Nanobody design against a DUF3768 domain-containing protein

The target, from Alphaproteobacteria, has this sequence: MDEDSVTKIRQLNDHARCNFADCQIVLTRAVQKLENLDCLFTQIQQFDVFTQANDPYGEHDFGSLRFAGETIFWKIDYYDLDRRNHSPDPSDPNVTARVLTIMLGEEY

The starting nanobody, numbered sequentially along its chain, is: DVQLQESGGGLVQAGGSLRLSCAASGSFFEAVLTGWWRQAPGKEREFVARIILLTATSLADSVKGRFTISIDSAENTLALQMNRLKPEDTAVYYCFAQRFGNYWGQGTQVTVSS

Predicted structure:
């Protein structure tokens, strides 16, 4: 994967995380039970702590944050449009369905 | 297939109020996220208000204290009450629902004259 493709993927992932209308959101049952989900989604939108250790490929497709005494992970996965297989090209939104999954850290 | 239909847009004087409604052919109760986005001429579509899991509401900072989002489960409609409207609120307002896919309404024009 060349540098231009990684940059496109990162931009698409940042957009999807900040604008929930450009992905499909999945909440685990444990996350659904948390109070103040509006605040949790705001923290995910504002997430900017990407380091070499947690984002070694620069795709901005995963993050960890603390919320209401819990460790929360969010993760973007790339599927084809039918959501049966991995996307044939994650840098192309016309062939990719992005799924943003939000879970407790112990569920990962 | 979910179809969304907005109503309630129109022309209003600054300081006035409008109430937008969005009817769905499916159930909003099954939606993970429902809400309102708007797009002004020459600008990108921007978030206005949303409800997550039918209970957790959020509004954009620019409309907090002026707009209220709600769901009427008996009527299966999503509403946006817009008070103290400003010319800057002029835009096409889109209803959105996420349930096994992303669904947008056709949009309804809101024009706020000064």
């Amino acid at each position: 994967m060349d540098e231009d493709s990684v940059t496109k993927i990162r931009q698409l992932n940042d957009h999807a995380r900040c604008n929930f209308a450009d992905c499909q959101i999945v909440l685990t049952r444990a996350v659904q039970k948390l109070e103040n989900l509006d605040c949790l989604f705001t923290q995910i939108q504002q997430f900017d702590v990407f380091t070499q250790a947690n984002d070694p490929y620069g795709e901005h497709d995963f993050g960890s944050l603390r919320f209401a005494g819990e460790t929360i992970f969010w993760k973007i996965d790339y599927y084809d449009l039918d959501r049966r297989n991995h996307s044939p090209d994650p840098s192309d939104p016309n062939v990719t369905a992005r799924v943003l999954t939000i879970m407790l850290g112990e569920e990962y | 297939d979910v179809q969304l239909q907005e109503s309630g847009g129109g022309l209003v004087q600054a300081g006035g109020s409008l109430r937008l409604s969005c009817a769905a052919s499916g159930s909003f109760f099954e939606a993970v996220l429902t809400g309102w986005w708007r797009q002004a001429p020459g600008k990108e579509r921007e978030f206005v208000a949303r409800i997550i899991l039918l209970t957790a509401t959020s509004l954009a900072d620019s409309v907090k204290g002026r707009f209220t989002i709600s769901i009427d489960s008996a009527e299966n409609t999503l509403a946006l009450q817009m008070n103290r409207l400003k010319p800057e609120d002029t835009a096409v307002y889109y209803c959105f629902a996420q349930r096994f896919g992303n669904y947008w309404g056709q949009g309804t024009q809101v024009t706020v004259s000064s």

All structures and outcomes here are computed rather than measured, so every statement about binding is a prediction.

The first trial changes the nanobody's Leu54 to Asp, Gln98 to Asn, Arg99 to Ser and Asn102 to Ser. It ranks higher than the start. In CDR3, the shorter Asn98 keeps glutamine's hydrogen bonds to the backbone of target Phe20, Cys23 and Ile25, and now also rests against Ile25. Ser102 bonds to the target backbone at Asp22 and Cys23, rather than Ala21 and Cys23. Short polar side chains seem to suit this exposed backbone, though no replacement can be credited alone. This design becomes the reference.

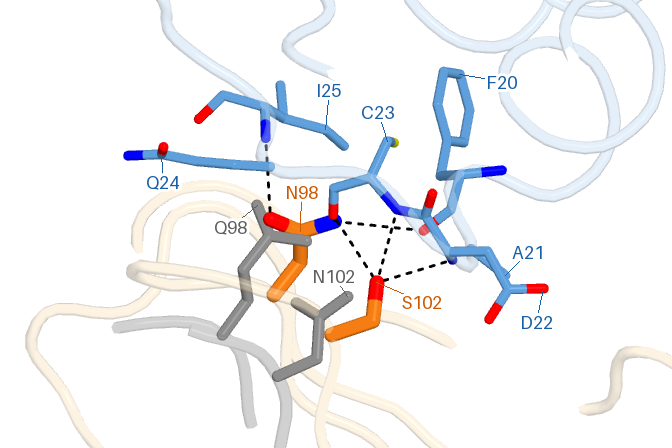
Gln98 to Asn and Asn102 to Ser beside target Phe20 through Ile25, with old side chains gray, new ones orange and target residues blue. Only one of the repeated predictions is pictured each time, with dashes for its possible hydrogen bonds; some don't hold up in repeat predictions, and the text doesn't count them.

The second trial changes Thr34 to Val, Ile52 to Thr, Ala56 to Ser and Phe100 to Arg. It ranks far lower than the reference. In CDR2, Ser56 gains a hydrogen bond to the backbone of target Asp38, but in CDR3, Arg100 loses the backbone bond that Phe100 makes with target Arg83, perhaps through repulsion between the arginines. Thr52 keeps isoleucine's neighbors, yet brings a hydroxyl to the target's hydrophobic Leu37 and Phe41.

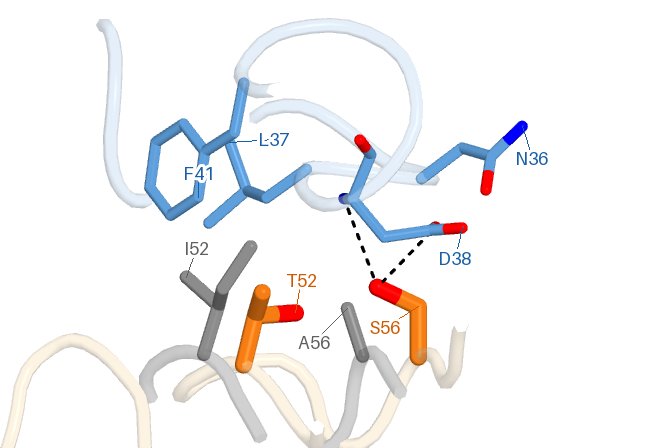
Ile52 to Thr and Ala56 to Ser near target Leu37, Asp38 and Phe41.

Next come Leu33 to Phe, Phe96 to Met, Asn98 to Arg and Gly101 to Leu. The calculation strongly disfavors them and cannot place the nanobody reliably. In the reference, Leu33 of CDR1 lies against target Phe20 and Phe41, and Phe96 covers target Ala21. A larger ring at 33 may crowd that patch, and arginine is probably too long to reproduce the bonds of Asn98.

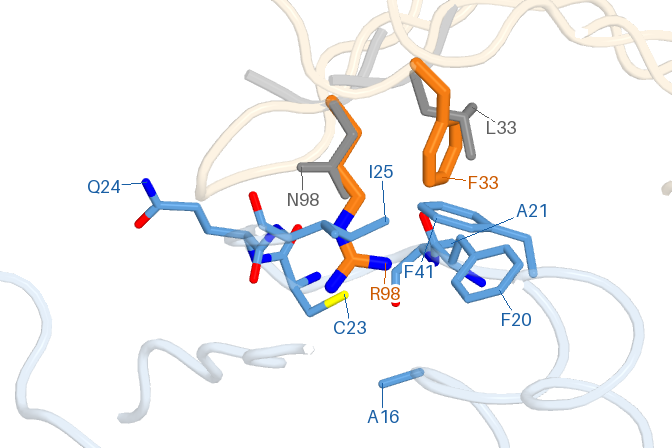
Asn98 to Arg and Leu33 to Phe, overlaid on the reference pose, near target Phe20, Cys23, Ile25 and Phe41.

The fourth trial changes Arg50 to Asn and Ile52 to Leu, both in CDR2. It ranks much lower, with no dependable binding arrangement. Arg50 normally reaches target Phe20 and hydrogen-bonds to Gln45, a span asparagine probably cannot cover. Leucine stays hydrophobic, but its different branching may fit target Leu37 and Phe41 less well.

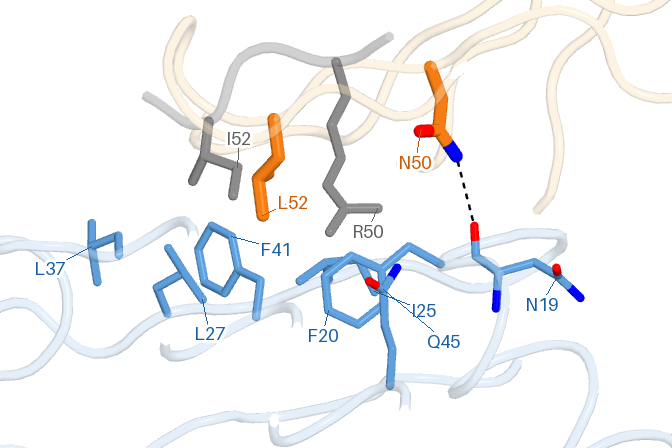
Ile52 to Leu and Arg50 to Asn near target Phe20, Leu37, Phe41 and Gln45.

The fifth trial combines Phe29 to Leu, Ala56 to Ser and Phe100 to Met, and the calculation favors it. Where Ala56 only rests against the target helix, Ser56 hydrogen-bonds to the backbone of Asp38. The nanobody's Arg50 now forms a salt bridge with that aspartate, and Ser58 bonds to it too. Met100 preserves the backbone bond to target Arg83, while position 29 has no steady contact either way. The richer polar network plausibly explains the gain, and all three replacements enter the reference.

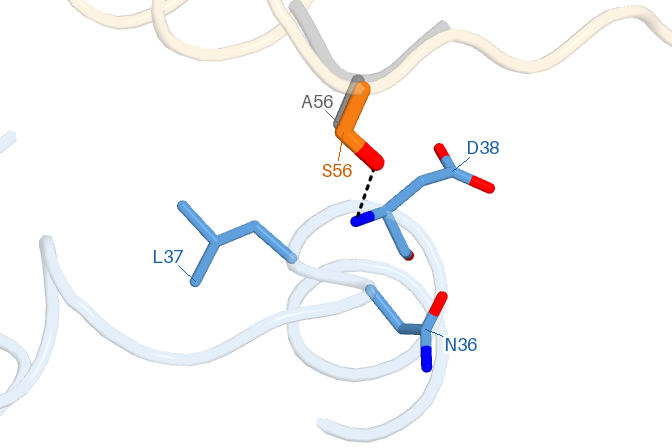
Ala56 to Ser beside target Asn36, Leu37 and Asp38.

The sixth trial, Ile52 to Pro, Ser56 to Val and Asn98 to Pro, ranks far lower and leaves the complex uncertain. Valine lacks the hydroxyl that Ser56 offers target Asp38, and proline cannot donate the hydrogen bonds that Asn98 gives the target backbone. The prolines may also distort their loops.

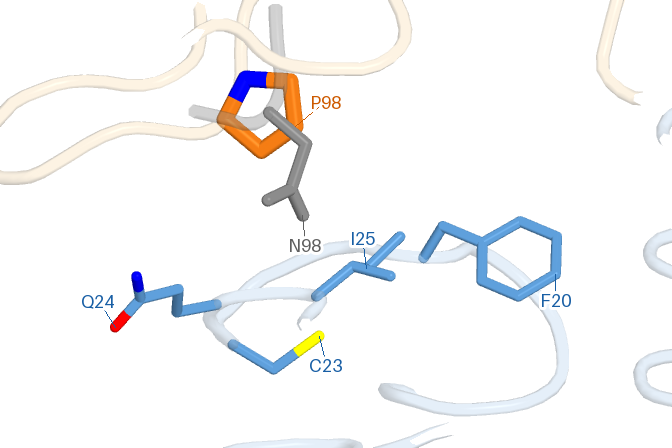
Asn98 to Pro, overlaid on the reference pose, near target Phe20, Cys23, Gln24 and Ile25.

The seventh trial changes Leu33 to Ile, Thr34 to Val, Ile52 to Thr and Leu53 to Ile. It ranks lower. Positions 33 and 52 keep their partners, but Ile53 only grazes target Leu27 and Leu37, which Leu53 contacts along with Gln32. The nanobody's Ser58 lets go of target Asp38, while Asp54 gains bonds to the target backbone at Asn36 and Leu37. These mixed changes identify no single cause, although polar Thr52 is again a suspect.

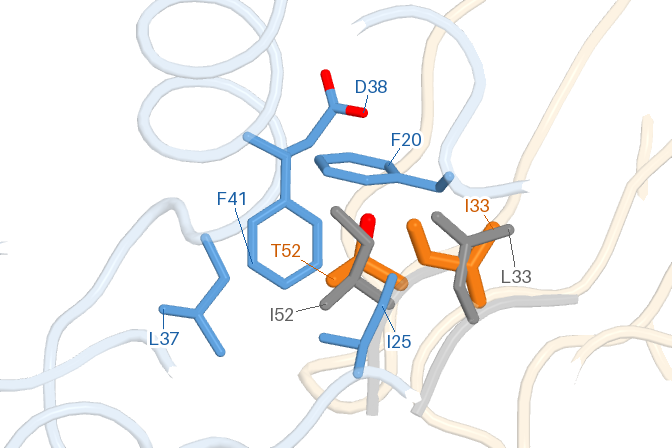
Ile52 to Thr and Leu33 to Ile near target Phe20, Leu37 and Phe41.

With Arg50 to Glu, Leu53 to Thr, Met100 to Phe and Gly101 to Ile, the eighth trial is heavily disfavored by the calculation. Its docking is unresolved. In the reference, Arg50 pairs with target Asp38 and hydrogen-bonds to Thr42 and Gln45. Glutamate would put a negative charge beside that aspartate, a likely liability, and isoleucine may crowd the space at 101.

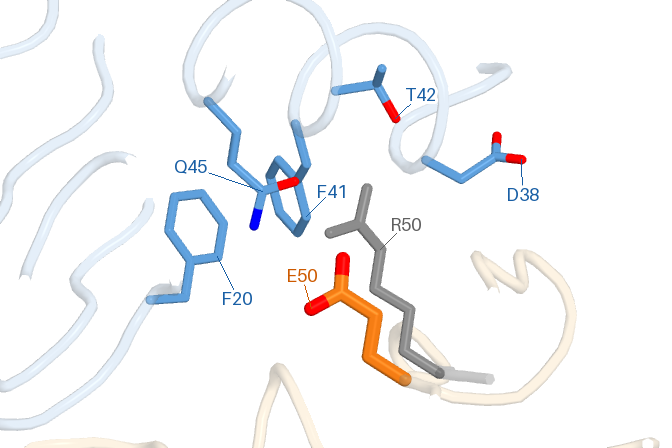
Arg50 to Glu near target Asp38, Phe41, Thr42 and Gln45.

The ninth trial changes Ile52 to Val, Leu53 to Gly, Phe96 to Ile and Ser102 to Asp. It ranks far lower, and the model settles on no trustworthy placement. Glycine removes the side chain covering target Leu27 and Leu37, and isoleucine removes the ring over Ala21. Aspartate may also be a poor substitute for Ser102, which bonds to the backbone of the target's acidic Asp22.

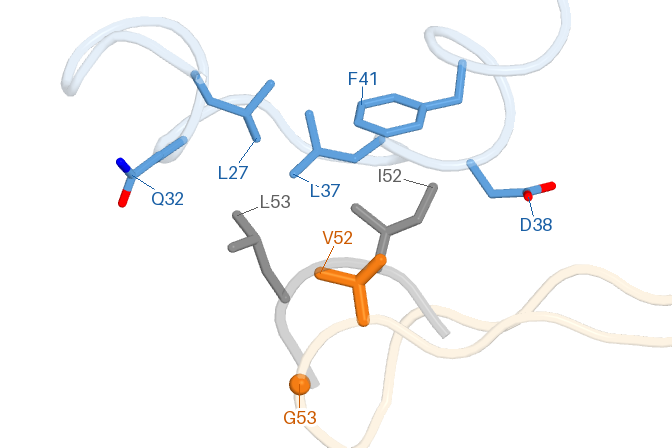
Ile52 to Val and Leu53 to Gly, overlaid on the reference pose, near target Leu27, Gln32, Leu37 and Phe41.

The tenth trial takes Arg50 to Gly, Ser56 to Thr and Ser58 to Tyr, and ranks lower. Gly50 gives up all of arginine's contacts, and Thr56 touches target Asp38 without serine's hydrogen bond. Tyr58, however, stretches along target Asp38, Phe41 and Gln45 and bonds to Thr42 and Gln45. It seems to fill part of arginine's role, but cannot supply the salt bridge.

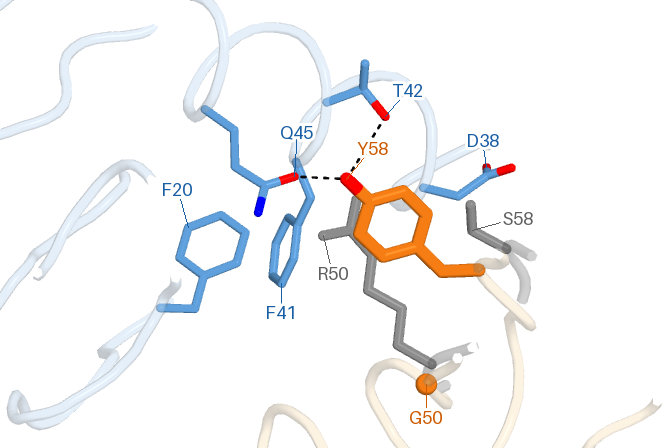
Ser58 to Tyr and Arg50 to Gly near target Asp38, Phe41, Thr42 and Gln45.

In the eleventh trial we have Leu33 to Phe, Arg50 to Lys, Leu53 to Arg and Asn98 to Asp. The calculation disfavors this sharply and yields no reliable complex. Lysine keeps the charge of Arg50, but lacks the broad group that bridges target Asp38, Thr42 and Gln45. Aspartate matches Asn98 in size, yet cannot donate hydrogen bonds to backbone carbonyls. Either could matter, as could the changes at the hydrophobic positions 33 and 53.

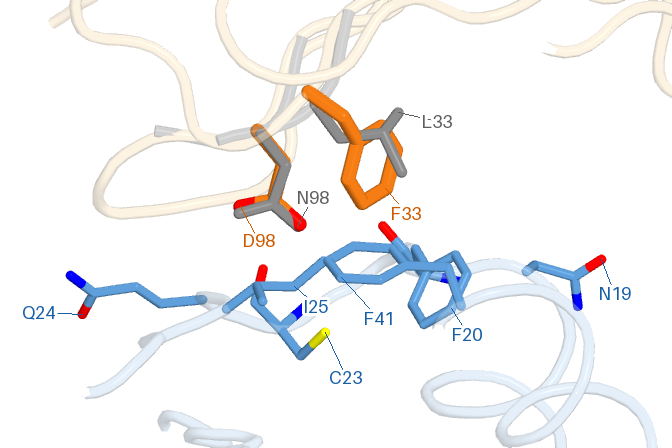
Asn98 to Asp and Leu33 to Phe, overlaid on the reference pose, near target Phe20, Cys23, Ile25 and Phe41.

The twelfth trial changes Ile52 to Val, Leu53 to Ile, Thr55 to Gly and Met100 to Asp. It ranks higher and becomes the reference. Val52 retains contact with target Leu37, Asp38 and Phe41, and Asp100 keeps the backbone bond to target Arg83. As in the seventh trial, Ile53 makes only light contact, Ser58 releases target Asp38, and Asp54 bonds to the backbone of target Asn36 and Leu37. This time, though, position 52 stays hydrophobic, and Gly55, which has no steady target contact, may ease the turn.

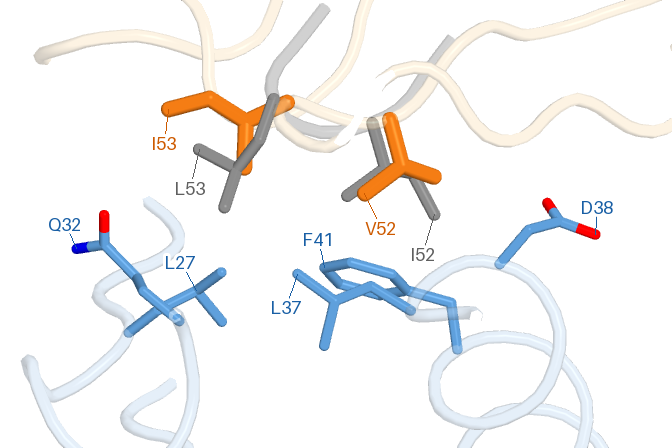
Ile52 to Val and Leu53 to Ile near target Leu27, Leu37, Asp38 and Phe41.

The thirteenth trial, Val52 to Thr, Asp54 to Gly, Thr57 to Ile and Asp100 to Val, ranks much lower. Gly54 loses the bonds to target Asn36 and Leu37, and Val100 loses the bond to Arg83. Position 57 hardly meets the target in either form. Thr52 keeps valine's contacts but adds polarity. Every trial containing it ranks lower, though none tests it alone.

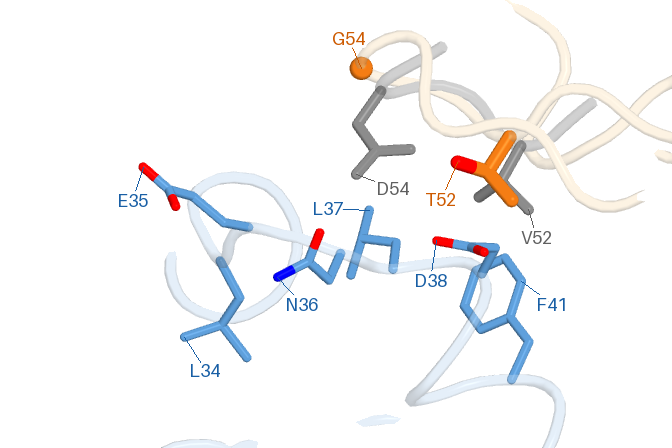
Val52 to Thr and Asp54 to Gly near target Asn36, Leu37, Asp38 and Phe41.

The fourteenth trial changes Ser56 to Thr and Asp100 to Asn. It is favored by the calculation, and both replacements carry forward. Thr56 keeps the hydrogen bond to the backbone of target Asp38, and Asn100 keeps its own backbone bond to target Arg83. The contacts do not explain the gain, but they suggest that position 100 needs no negative charge.

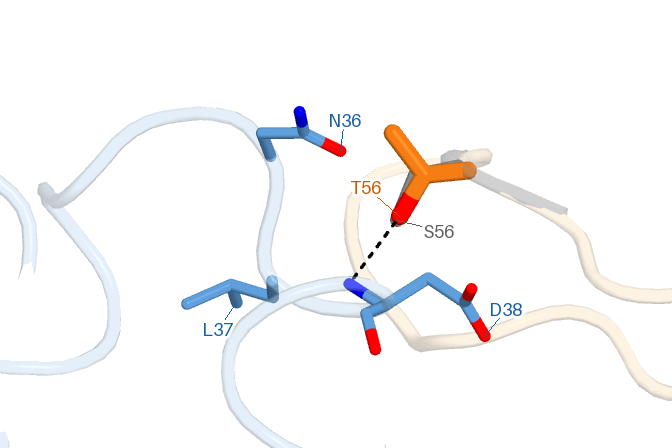
Ser56 to Thr beside target Asn36, Leu37 and Asp38.

For Ile53 to Asp with Ser102 to Val, the fifteenth trial, the ranking is far lower and the binding mode undetermined. Aspartate would bring charge near the target's hydrophobic Leu27 and Leu37. Valine removes the hydroxyl of Ser102, which bonds to the target backbone at Asp22 and Cys23. Both are plausible causes.

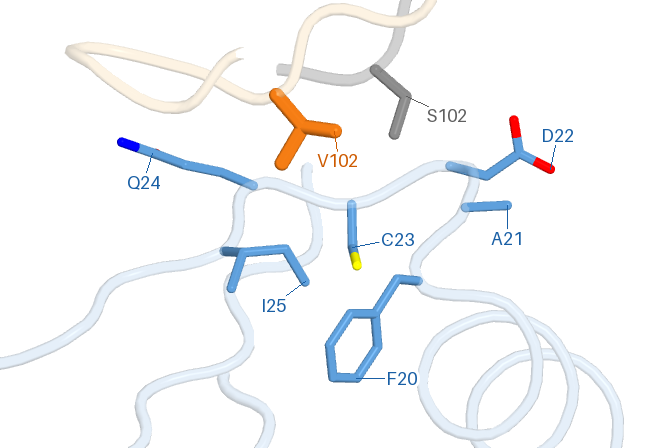
Ser102 to Val near target Ala21, Asp22 and Cys23.

The sixteenth trial changes Thr56 to Asn, Ser58 to Val and Asn98 to Thr. The calculation strongly disfavors it, giving no credible placement. The small hydroxyl side chains that bond to target Asp38 are gone, and threonine probably cannot span target Phe20, Cys23 and Ile25 as the amide of Asn98 does.

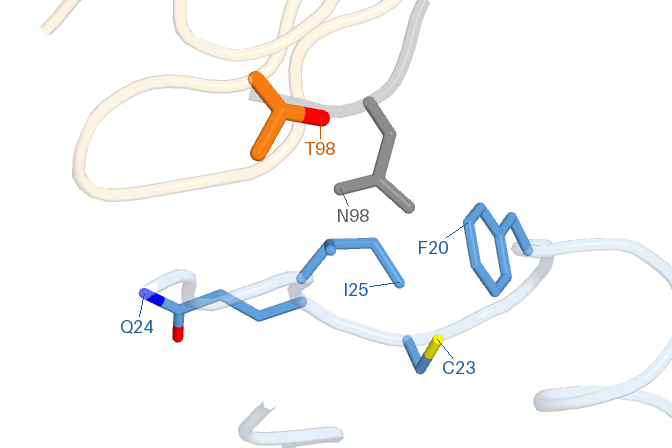
Asn98 to Thr near target Phe20, Cys23, Gln24 and Ile25.

The best design overall is that of the fourteenth trial, which ranks far higher than the start and has a confidently predicted interface: DVQLQESGGGLVQAGGSLRLSCAASGSFLEAVLTGWWRQAPGKEREFVARIVIDGTTSLADSVKGRFTISIDSAENTLALQMNRLKPEDTAVYYCFANSNGSYWGQGTQVTVSS

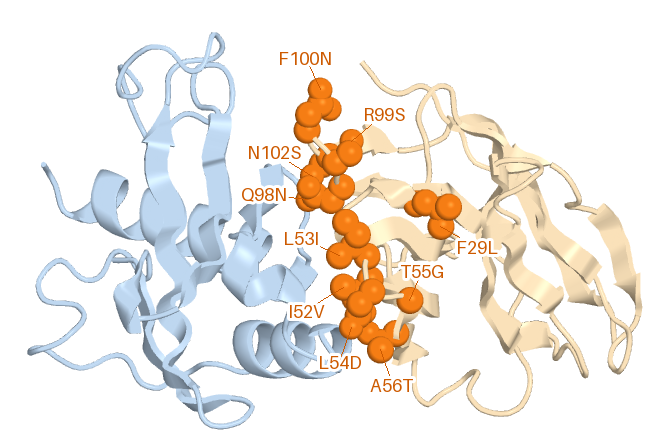
The final complex, with the target pale blue, the nanobody pale orange and side chains that differ from the start as orange spheres.

So what does this target want? Along its backbone from Phe20 to Ile25, the predictions favor short hydrogen-bonding side chains, namely the nanobody's Asn98 and Ser102. Around target Asp38, Thr42 and Gln45 they favor Arg50, supported by small hydroxyl residues at 56 and 58, with Asp54 bonding to target Asn36 and Leu37. The target's hydrophobic Phe20, Ala21, Ile25, Leu27, Leu37 and Phe41 are covered by the nanobody's Val32, Leu33, Val52 and Phe96. Position 100 accepts varied side chains in designs that keep its backbone bond to target Arg83.

The predictions argue against giving up Arg50 or Asn98, placing polar or charged side chains at 52 or 53, and adding bulk at 33 or 101. Because every trial combines replacements, these remain inferences about individual positions.